The target is a STAS-like domain-containing protein from Bacteroidaceae.

Target sequence: MEKRISVANLISTDVRSRSNADKIRDEICNAPKNVTLDFNGVVFISRSFTDELYSIMEHFSNVKVKIINTSDVVRNMMNAVKKGRANKRIRLKEKSEVMEFKDMESLSAFLSHW

Starting binder sequence: MKELIKILKAKMPEPKDGELYRVEIDRYQEGDYPTVIFDVFLGDYYVSADFTKINGEWNLQELIIQ

Backbone model:
């Protein structure tokens, strides 16, 4: 039995933040052995979402996940993230730290002190 | 981080009414080296920067602009 998931309908056409991948994790954790993730209609995915998606697929290695209908933008992000993951990184926290800034001055000040 | 600030000033406008820069920060360890990734969003603008700390300094390793 195969389960097909429309990413645009499940999440959004513009998929940001790592936490959005939790919706895919929920669908996969009880899925049959074959899952298809359909990216039709998805115009953007962030690096953090894409990184978490790869982590989910690695964690549920018993589920064969097929990705279809990726745009050039989405495919390029997936390829870039996959290349970066070859460096054997260990993520130090499960959740990303999220901050918001009203202007470039405050954002620049924050970054300057890192 | 000076490189990232220069890029953000060049590639992103100032926020309009109600908009905010949103920054996601992910920290990693890559062997003996701390690594940090900044994902910066404003509307449809996006910059992602990957830094590794080498000899006490953050060095830009990879950059994605969309």
């Amino acid at each position: 039995m195969e389960k097909r998931i429309s990413v645009a309908n499940l999440i959004s056409t513009d998929v940001r933040s790592r936490s959005n991948a939790d919706k895919i994790r929920d669908e996969i954790c009880n899925a049959p052995k074959n899952v298809t993730l359909d990216f039709n209609g998805v115009v953007f995915i962030s690096r953090s979402f894409t990184d978490e998606l790869y982590s989910i697929m690695e964690h549920f290695s018993n589920v064969k996940v097929k990705i279809i209908n990726t745009s050039d933008v989405v495919r390029n992000m997936m390829n870039a993230v996959k290349k970066g993951r070859a460096n054997k990184r260990i993520r130090l926290k499960e959740k990303s730290e999220v901050m918001e800034f009203k202007d470039m001055e405050s954002l620049s000040a924050f970054l300057s002190h890192w | 981080m000076k490189e990232l600030i220069k890029i953000l000033k060049a590639k992103m406008p100032e926020p309009k009414d109600g908009e905010l820069y949103r920054v996601e920060i992910d920290r990693y360890q890559e062997g003996d080296y701390p690594t940090v990734i900044f994902d910066v969003f404003l509307g449809d603008y996006y910059v992602s920067a990957d830094f590794t700390k080498i000899n006490g300094e953050w060095n830009l390793q990879e950059l994605i602009i969309q």

All structures and binding effects below are computed rather than measured, and they may be mistaken.

## Step 1

Benchmarked against the starting design, the p.Lys9Gln variant ranks about equally for predicted binding. Lys9, in the binder's first helix, rests against target Met104, and glutamine does the same. The positive charge therefore appears dispensable here. The starting design remains the current lead.

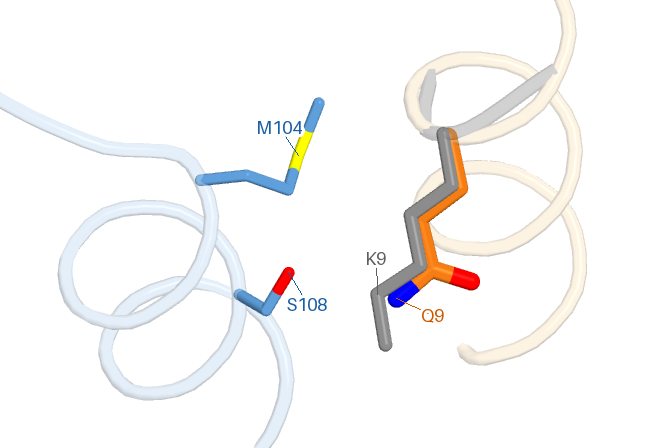
Close-up of p.Lys9Gln with target Met104 and Ser108, showing the old side chain in gray, the new one in orange and target residues in blue. Throughout, dashed lines are the polar contacts of just the one model drawn; a bond that most other predictions lack is treated as absent in the text.

## Step 2

For p.Val23Ile, computed binding is essentially unaltered. Val23, in the binder's first strand, forms a backbone hydrogen bond with target Met99 and lies against target Phe101. Isoleucine keeps both and adds packing against Met99, while binder Arg22 reaches target Glu100. The site seems to accommodate the extra carbon without rewarding it, and valine stays.

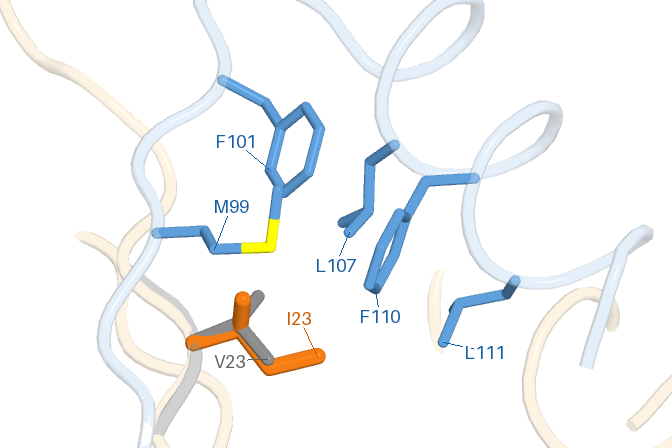
Close-up of p.Val23Ile with target Met99, Phe101, Leu107, Phe110 and Leu111.

## Step 3

After p.Leu20Tyr, the binder is expected to show roughly the same affinity as the current lead. Leucine and tyrosine at this loop position both cover target Glu100, Phe101 and Lys102, so the ring finds no new partner. Binder Glu14 gains contact with target Met104, but the mutation is not retained.

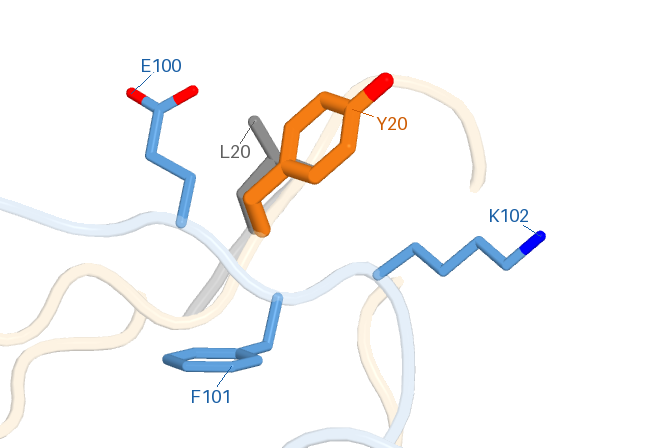
Close-up of p.Leu20Tyr with target Glu100, Phe101 and Lys102.

## Step 4

With p.Tyr28Arg, the binder is predicted to hold the target about as tightly as before. Tyr28, in the first strand, hydrogen-bonds to target Arg18 and Asp51 and lies along target Arg89, Ile90 and Arg91. Arginine gives up the hydrogen bonds, contacts target Arg91 and Lys93, and brings its charge near the like charges of target Lys88 and Arg91. Binder Arg27 also loses its backbone bond to target Leu92. New contacts from binder Glu24 and Asp26 to target Arg18 may compensate. Tyrosine is kept.

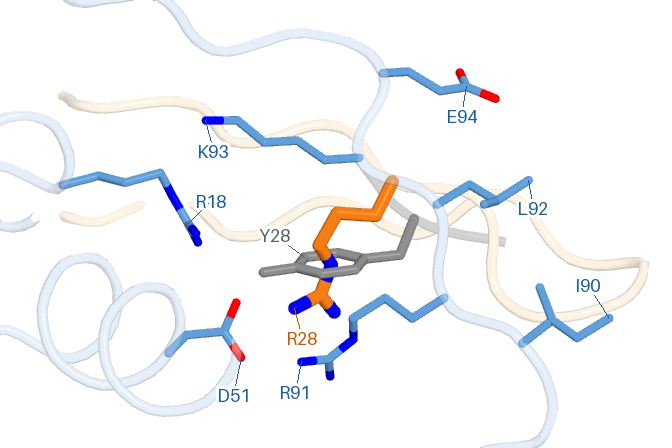
Close-up of p.Tyr28Arg with target Arg18, Asp51 and the stretch from Ile90 to Glu94.

## Step 5

The p.Pro15Asp mutation brings no appreciable change in modelled binding. Pro15, in a binder loop, sits against target Asp103, whereas aspartate finds no stable partner. Binder Glu14 loses its hydrogen bond to the target Met104 backbone, while binder Tyr21 and Arg22 pick up target Lys102 and Glu100, respectively. The proline contact seems to contribute little, and the current lead stands.

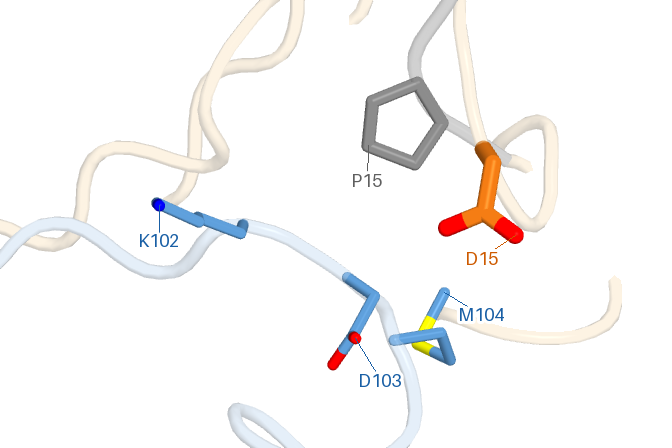
Close-up of p.Pro15Asp with target Lys102, Asp103 and Met104.

## Step 6

Here p.Pro15Ser is examined, and predicted binding is largely unaffected. Serine exchanges the contact with target Asp103 for a hydrogen bond to the target Lys102 backbone. Further away, binder Arg27 switches its backbone pairing from target Leu92 to Glu94 and Lys95. As with aspartate, the contacts rearrange without net benefit, suggesting a permissive loop position. Proline stays.

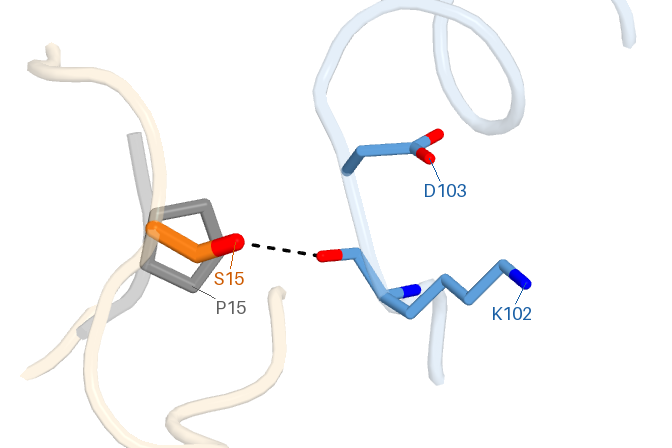
Close-up of p.Pro15Ser with target Lys102 and Asp103.

## Step 7

Set against the current lead, the p.Phe41Ile variant ranks about level in predicted binding. Phe41, in the binder's second strand, touches target Arg16, Phe44 and Ser46, while the smaller isoleucine reaches only Arg16. The ring's contacts with Phe44 and Ser46 thus appear to be worth little. The mutation is not carried forward.

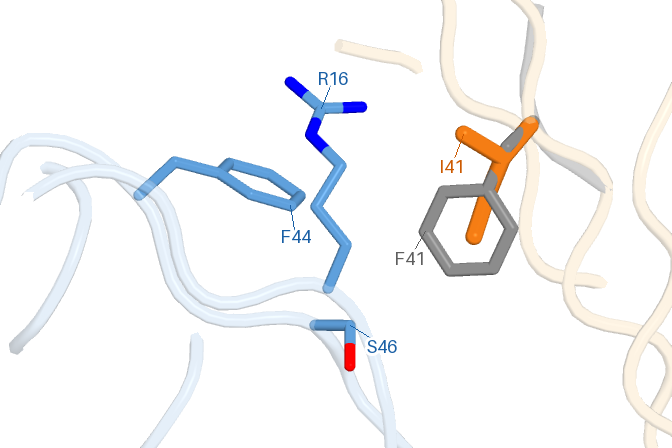
Close-up of p.Phe41Ile with target Arg16, Phe44 and Ser46.

## Step 8

Computed binding for p.Arg27Lys is about the same. In the first strand, lysine preserves arginine's backbone bond to target Leu92 and its packing against target Leu92 and Trp114. The salt bridge to target Glu97 disappears, as does the contact between binder Ile25 and Trp114. That ion pair seems optional, although arginine is retained.

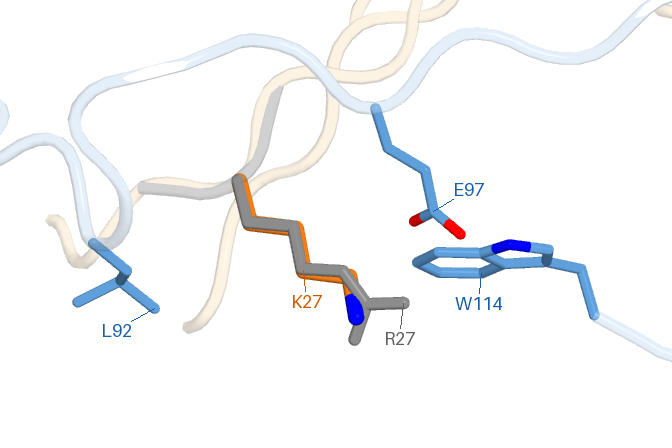
Close-up of p.Arg27Lys with target Leu92, Glu97 and Trp114.

## Step 9

After p.Glu62Asp, the binder is expected to gain affinity over the current lead. Glu62, in the fourth strand, only grazes target Arg47, whereas aspartate forms a salt bridge with it. The shorter side chain plausibly holds the same charge in a better position, with less flexibility to lose. Binder Phe41 no longer touches target Phe44, a contact that already looked dispensable. This variant becomes the current lead.

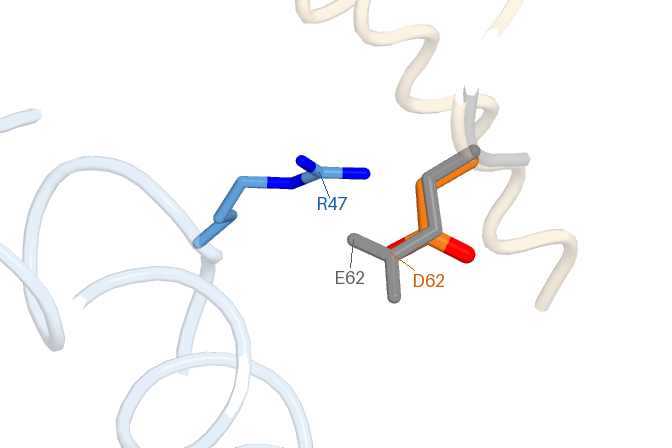
Close-up of p.Glu62Asp with target Arg47.

## Step 10

With p.Asp44Pro, the binder is predicted to bind much as the current lead does. Asp44, in a binder loop, lies near the like-charged target Asp14. Proline removes that charge and only brushes target Arg16. Any repulsion may be too weak to matter, or its relief may be offset by proline's backbone constraints. Aspartate remains.

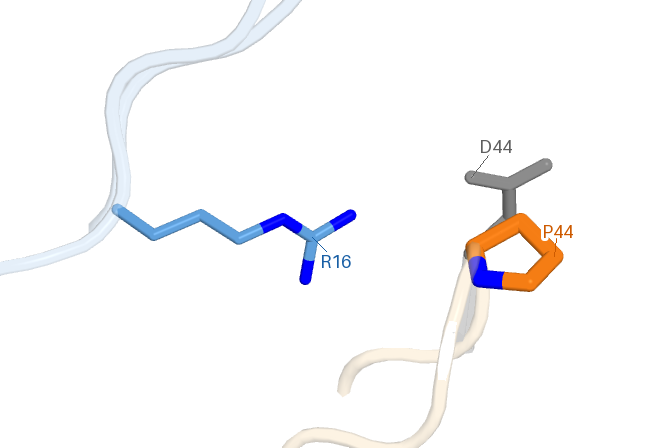
Close-up of p.Asp44Pro with target Arg16.

## Step 11

The p.Phe41His mutation improves on the current lead in modelled binding. Phenylalanine at this stage contacts target Arg16 and Ser46. Histidine lets go of Ser46 but stays against Arg16, hydrogen-bonding to both its backbone and its side chain. Binder Arg22 and the backbones of binder Asp44 and Tyr45 also bond to Arg16, replacing a backbone bond from binder Gly43. Since nonpolar isoleucine made no difference here, the benefit probably comes from this polar network. The variant is the new current lead.

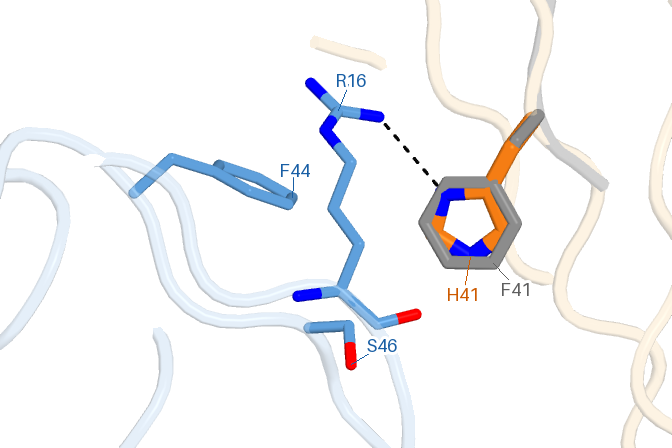
Close-up of p.Phe41His with target Arg16, Phe44 and Ser46.

## Step 12

Here p.Leu20Tyr is examined again, now alongside binder His41 and Asp62, and predicted binding is essentially unaffected. Tyrosine occupies the same patch as leucine, over target Glu100, Phe101 and Lys102, and binder Pro15 gains contact with Lys102. Either bulky side chain seems adequate in both backgrounds, and leucine stays.

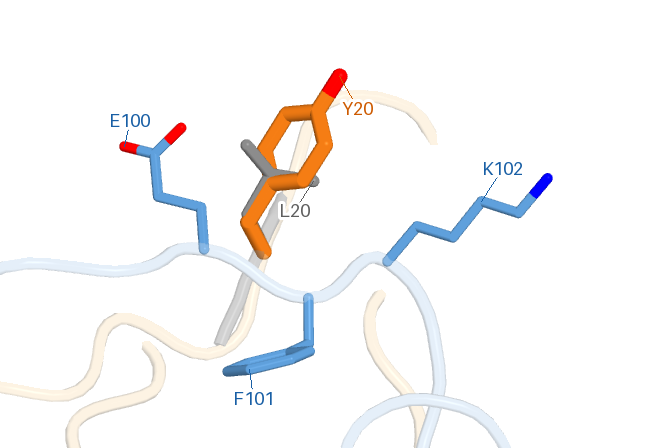
Close-up of p.Leu20Tyr with target Glu100, Phe101 and Lys102.

## Step 13

Benchmarked against the current lead, the p.Tyr28Glu/p.Ile64Asp variant ranks far lower for predicted binding. Glu28 loses the tyrosine's hydrogen bonds to target Arg18 and Asp51 and its packing along target Arg89 to Arg91, keeping just a glancing contact with target Ala80. In the fourth strand, Ile64 lies against target Met77, whereas aspartate has no stable contact. The binder shifts on the target, and binder Arg22 and Glu24 lose their bonds to the backbones of target Arg16 and Arg18.

A carboxylate is a poor substitute for a hydrophobic side chain beside methionine, and arginine was tolerated at position 28, so position 64 is a reasonable suspect. Neither mutation is tested alone, however, and both are discarded.

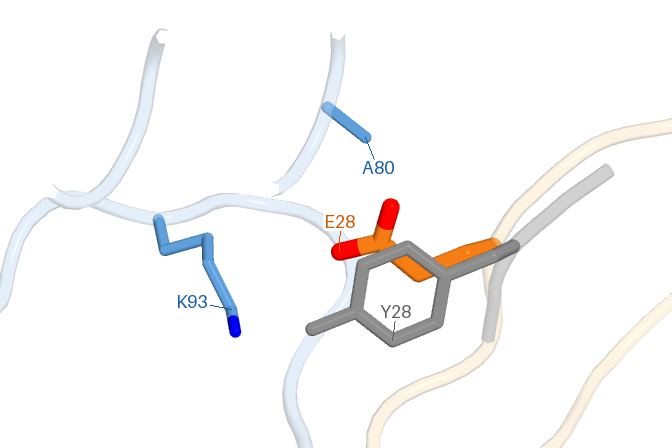
Close-up of p.Tyr28Glu with target Ala80 and Lys93, the old binder laid onto the new pose.

## Step 14

For p.Ala49Ile, computed binding is about unchanged. Ala49, in the third strand, makes marginal contact with target Arg47, and isoleucine makes no lasting contact. Binder Ser48 loses its hydrogen bond to Arg47, and binder Asp62 loses its salt bridge. The contacts do not explain why this costs nothing, which cautions against crediting the gain in step 9 wholly to that bridge. Alanine is kept.

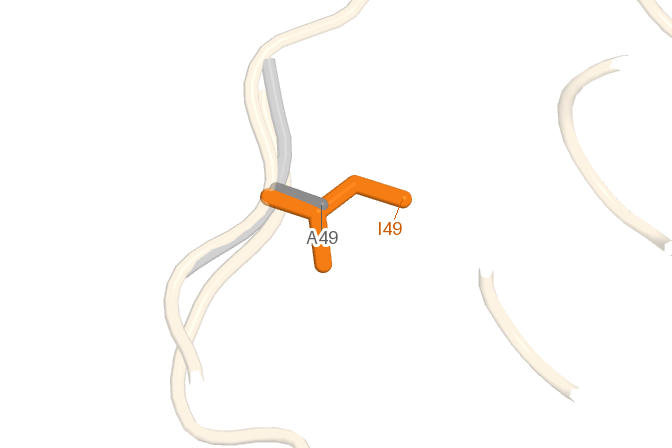
Close-up of p.Ala49Ile, with no target residue near enough to be drawn.

## Step 15

After p.Met1Phe/p.Val23Thr, the binder is expected to show a large loss in affinity relative to the current lead. At the binder's N-terminus, phenylalanine keeps methionine's contacts with target Leu111 and Trp114. Thr23 keeps the backbone bond to target Met99 but no longer rests against target Phe101. Threonine resembles valine in shape, yet puts a hydroxyl into nonpolar surroundings that suited both valine and isoleucine. This is the likelier cause, though a contribution from Phe1 cannot be excluded. Neither mutation is retained.

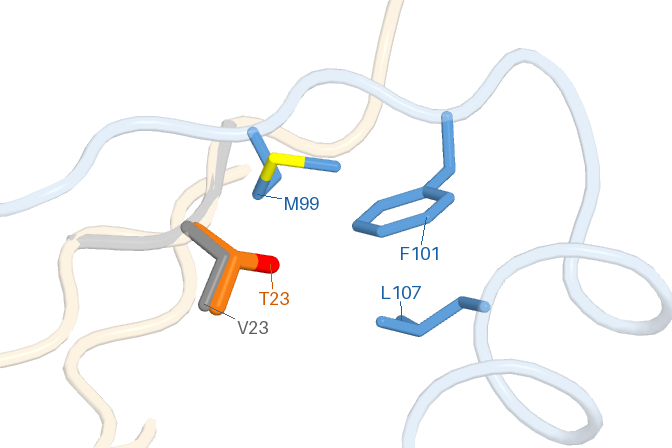
Close-up of p.Val23Thr with target Met99, Phe101 and Leu107.

## Step 16

With p.Lys9Ile/p.Ile37Val, the binder is predicted to bind the target more tightly. Ile9 maintains the helix contact with target Met104 and may suit that nonpolar partner better than lysine or glutamine. In the second strand, Ile37 presses against target Arg47, while the smaller valine only skims target Arg47 and Arg89, possibly easing crowding. The contacts alone do not account for the gain, and it cannot be assigned to either mutation. Both enter the current lead.

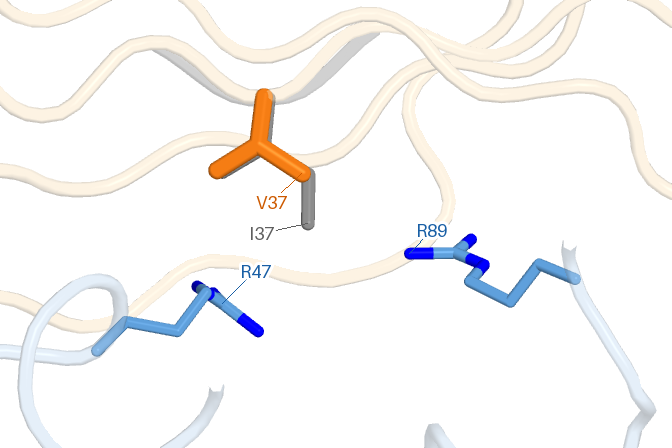
Close-up of p.Ile37Val with target Arg47 and Arg89.

## Step 17

The p.Glu24Leu mutation marks a large regression in modelled binding. Glu24, in the first strand, hydrogen-bonds to target Ser48 and the target Arg18 backbone while lying against target Ser17 and Ser96. Leucine preserves the packing but cannot make those bonds. Binder Arg22 also loses its bond to the target Arg16 backbone and its contact with target Glu100. Filling this polar site appears to be insufficient, and glutamate stays.

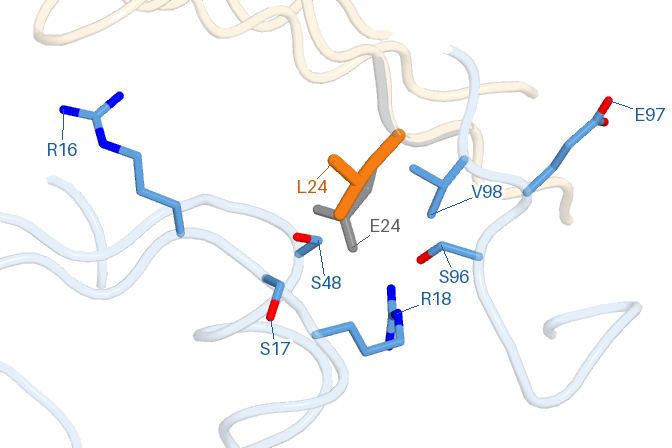
Close-up of p.Glu24Leu with target Arg16, Ser17, Arg18, Ser48, Ser96, Glu97 and Val98.

## Step 18

Here p.Glu24Gln is examined, and predicted binding is greatly diminished. Despite its similar size, glutamine abandons glutamate's partners, instead touching target Ser46 and Val98 and bonding to the target Arg47 backbone. The binder shifts, with its Met1 and Leu4 leaving target Leu111 and its Ile5 leaving target Ser108. Together with the leucine result, this suggests that the site needs the carboxylate, whose charged oxygens can both accept hydrogen bonds. The mutation is discarded.

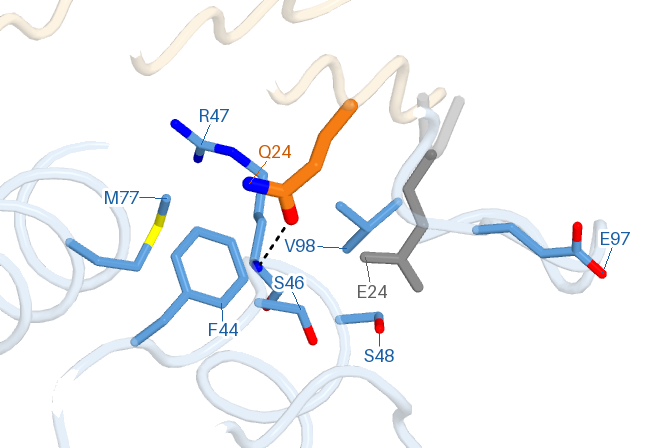
Close-up of p.Glu24Gln with target Phe44, Ser46, Arg47, Ser48, Met77, Glu97 and Val98.

## Final design and interface preferences

The best design is the lead from step 16, carrying p.Lys9Ile/p.Ile37Val/p.Phe41His/p.Glu62Asp. It ranks far above the starting design for predicted binding, and its interface is modelled with confidence.

Final binder sequence: MKELIKILIAKMPEPKDGELYRVEIDRYQEGDYPTVVFDVHLGDYYVSADFTKINGEWNLQDLIIQ

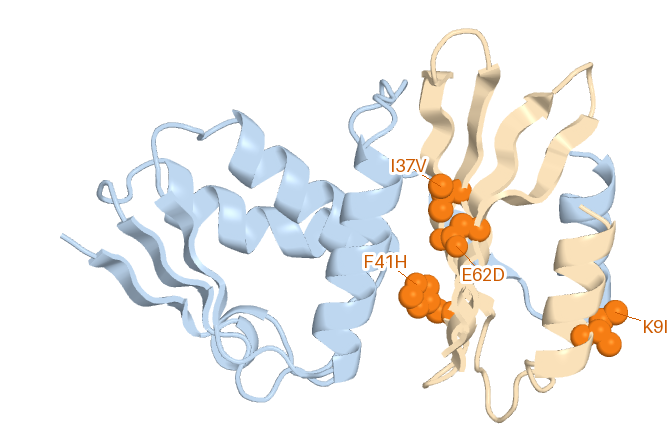
The whole final complex, with the target in pale blue, the binder in pale orange and side chains that differ from the start as orange spheres.

The predictions favor a binder whose first strand, from Tyr21 to Gln29, pairs through its backbone with the target segment from Ile90 to Phe101. Alongside it, binder Met1, Leu4, Ile5, Leu8, Ile9, Ile25, Val36, Phe38 and Trp58 cover a nonpolar surface formed by target Met104, Leu107, Phe110, Leu111 and Trp114, although most of these binder positions were never varied. Binder position 23, against target Phe101, accepts valine or isoleucine and is probably best kept hydrophobic.

On the polar side, the predictions favor glutamate at binder position 24 for target Ser48 and the Arg18 backbone, histidine at 41 for target Arg16, and aspartate at 62 near target Arg47. Binder Ile9 and Val37 are favored as a pair. The substitutions tried at binder positions 15, 20, 27, 44 and 49 make little computed difference.

The predictions argue most clearly against replacing binder Glu24 with leucine or even glutamine. They also disfavor combining Phe1 with Thr23, or placing acids at both 28 and 64, so the safer choice keeps the binder's Met1, Val23, Tyr28 and Ile64.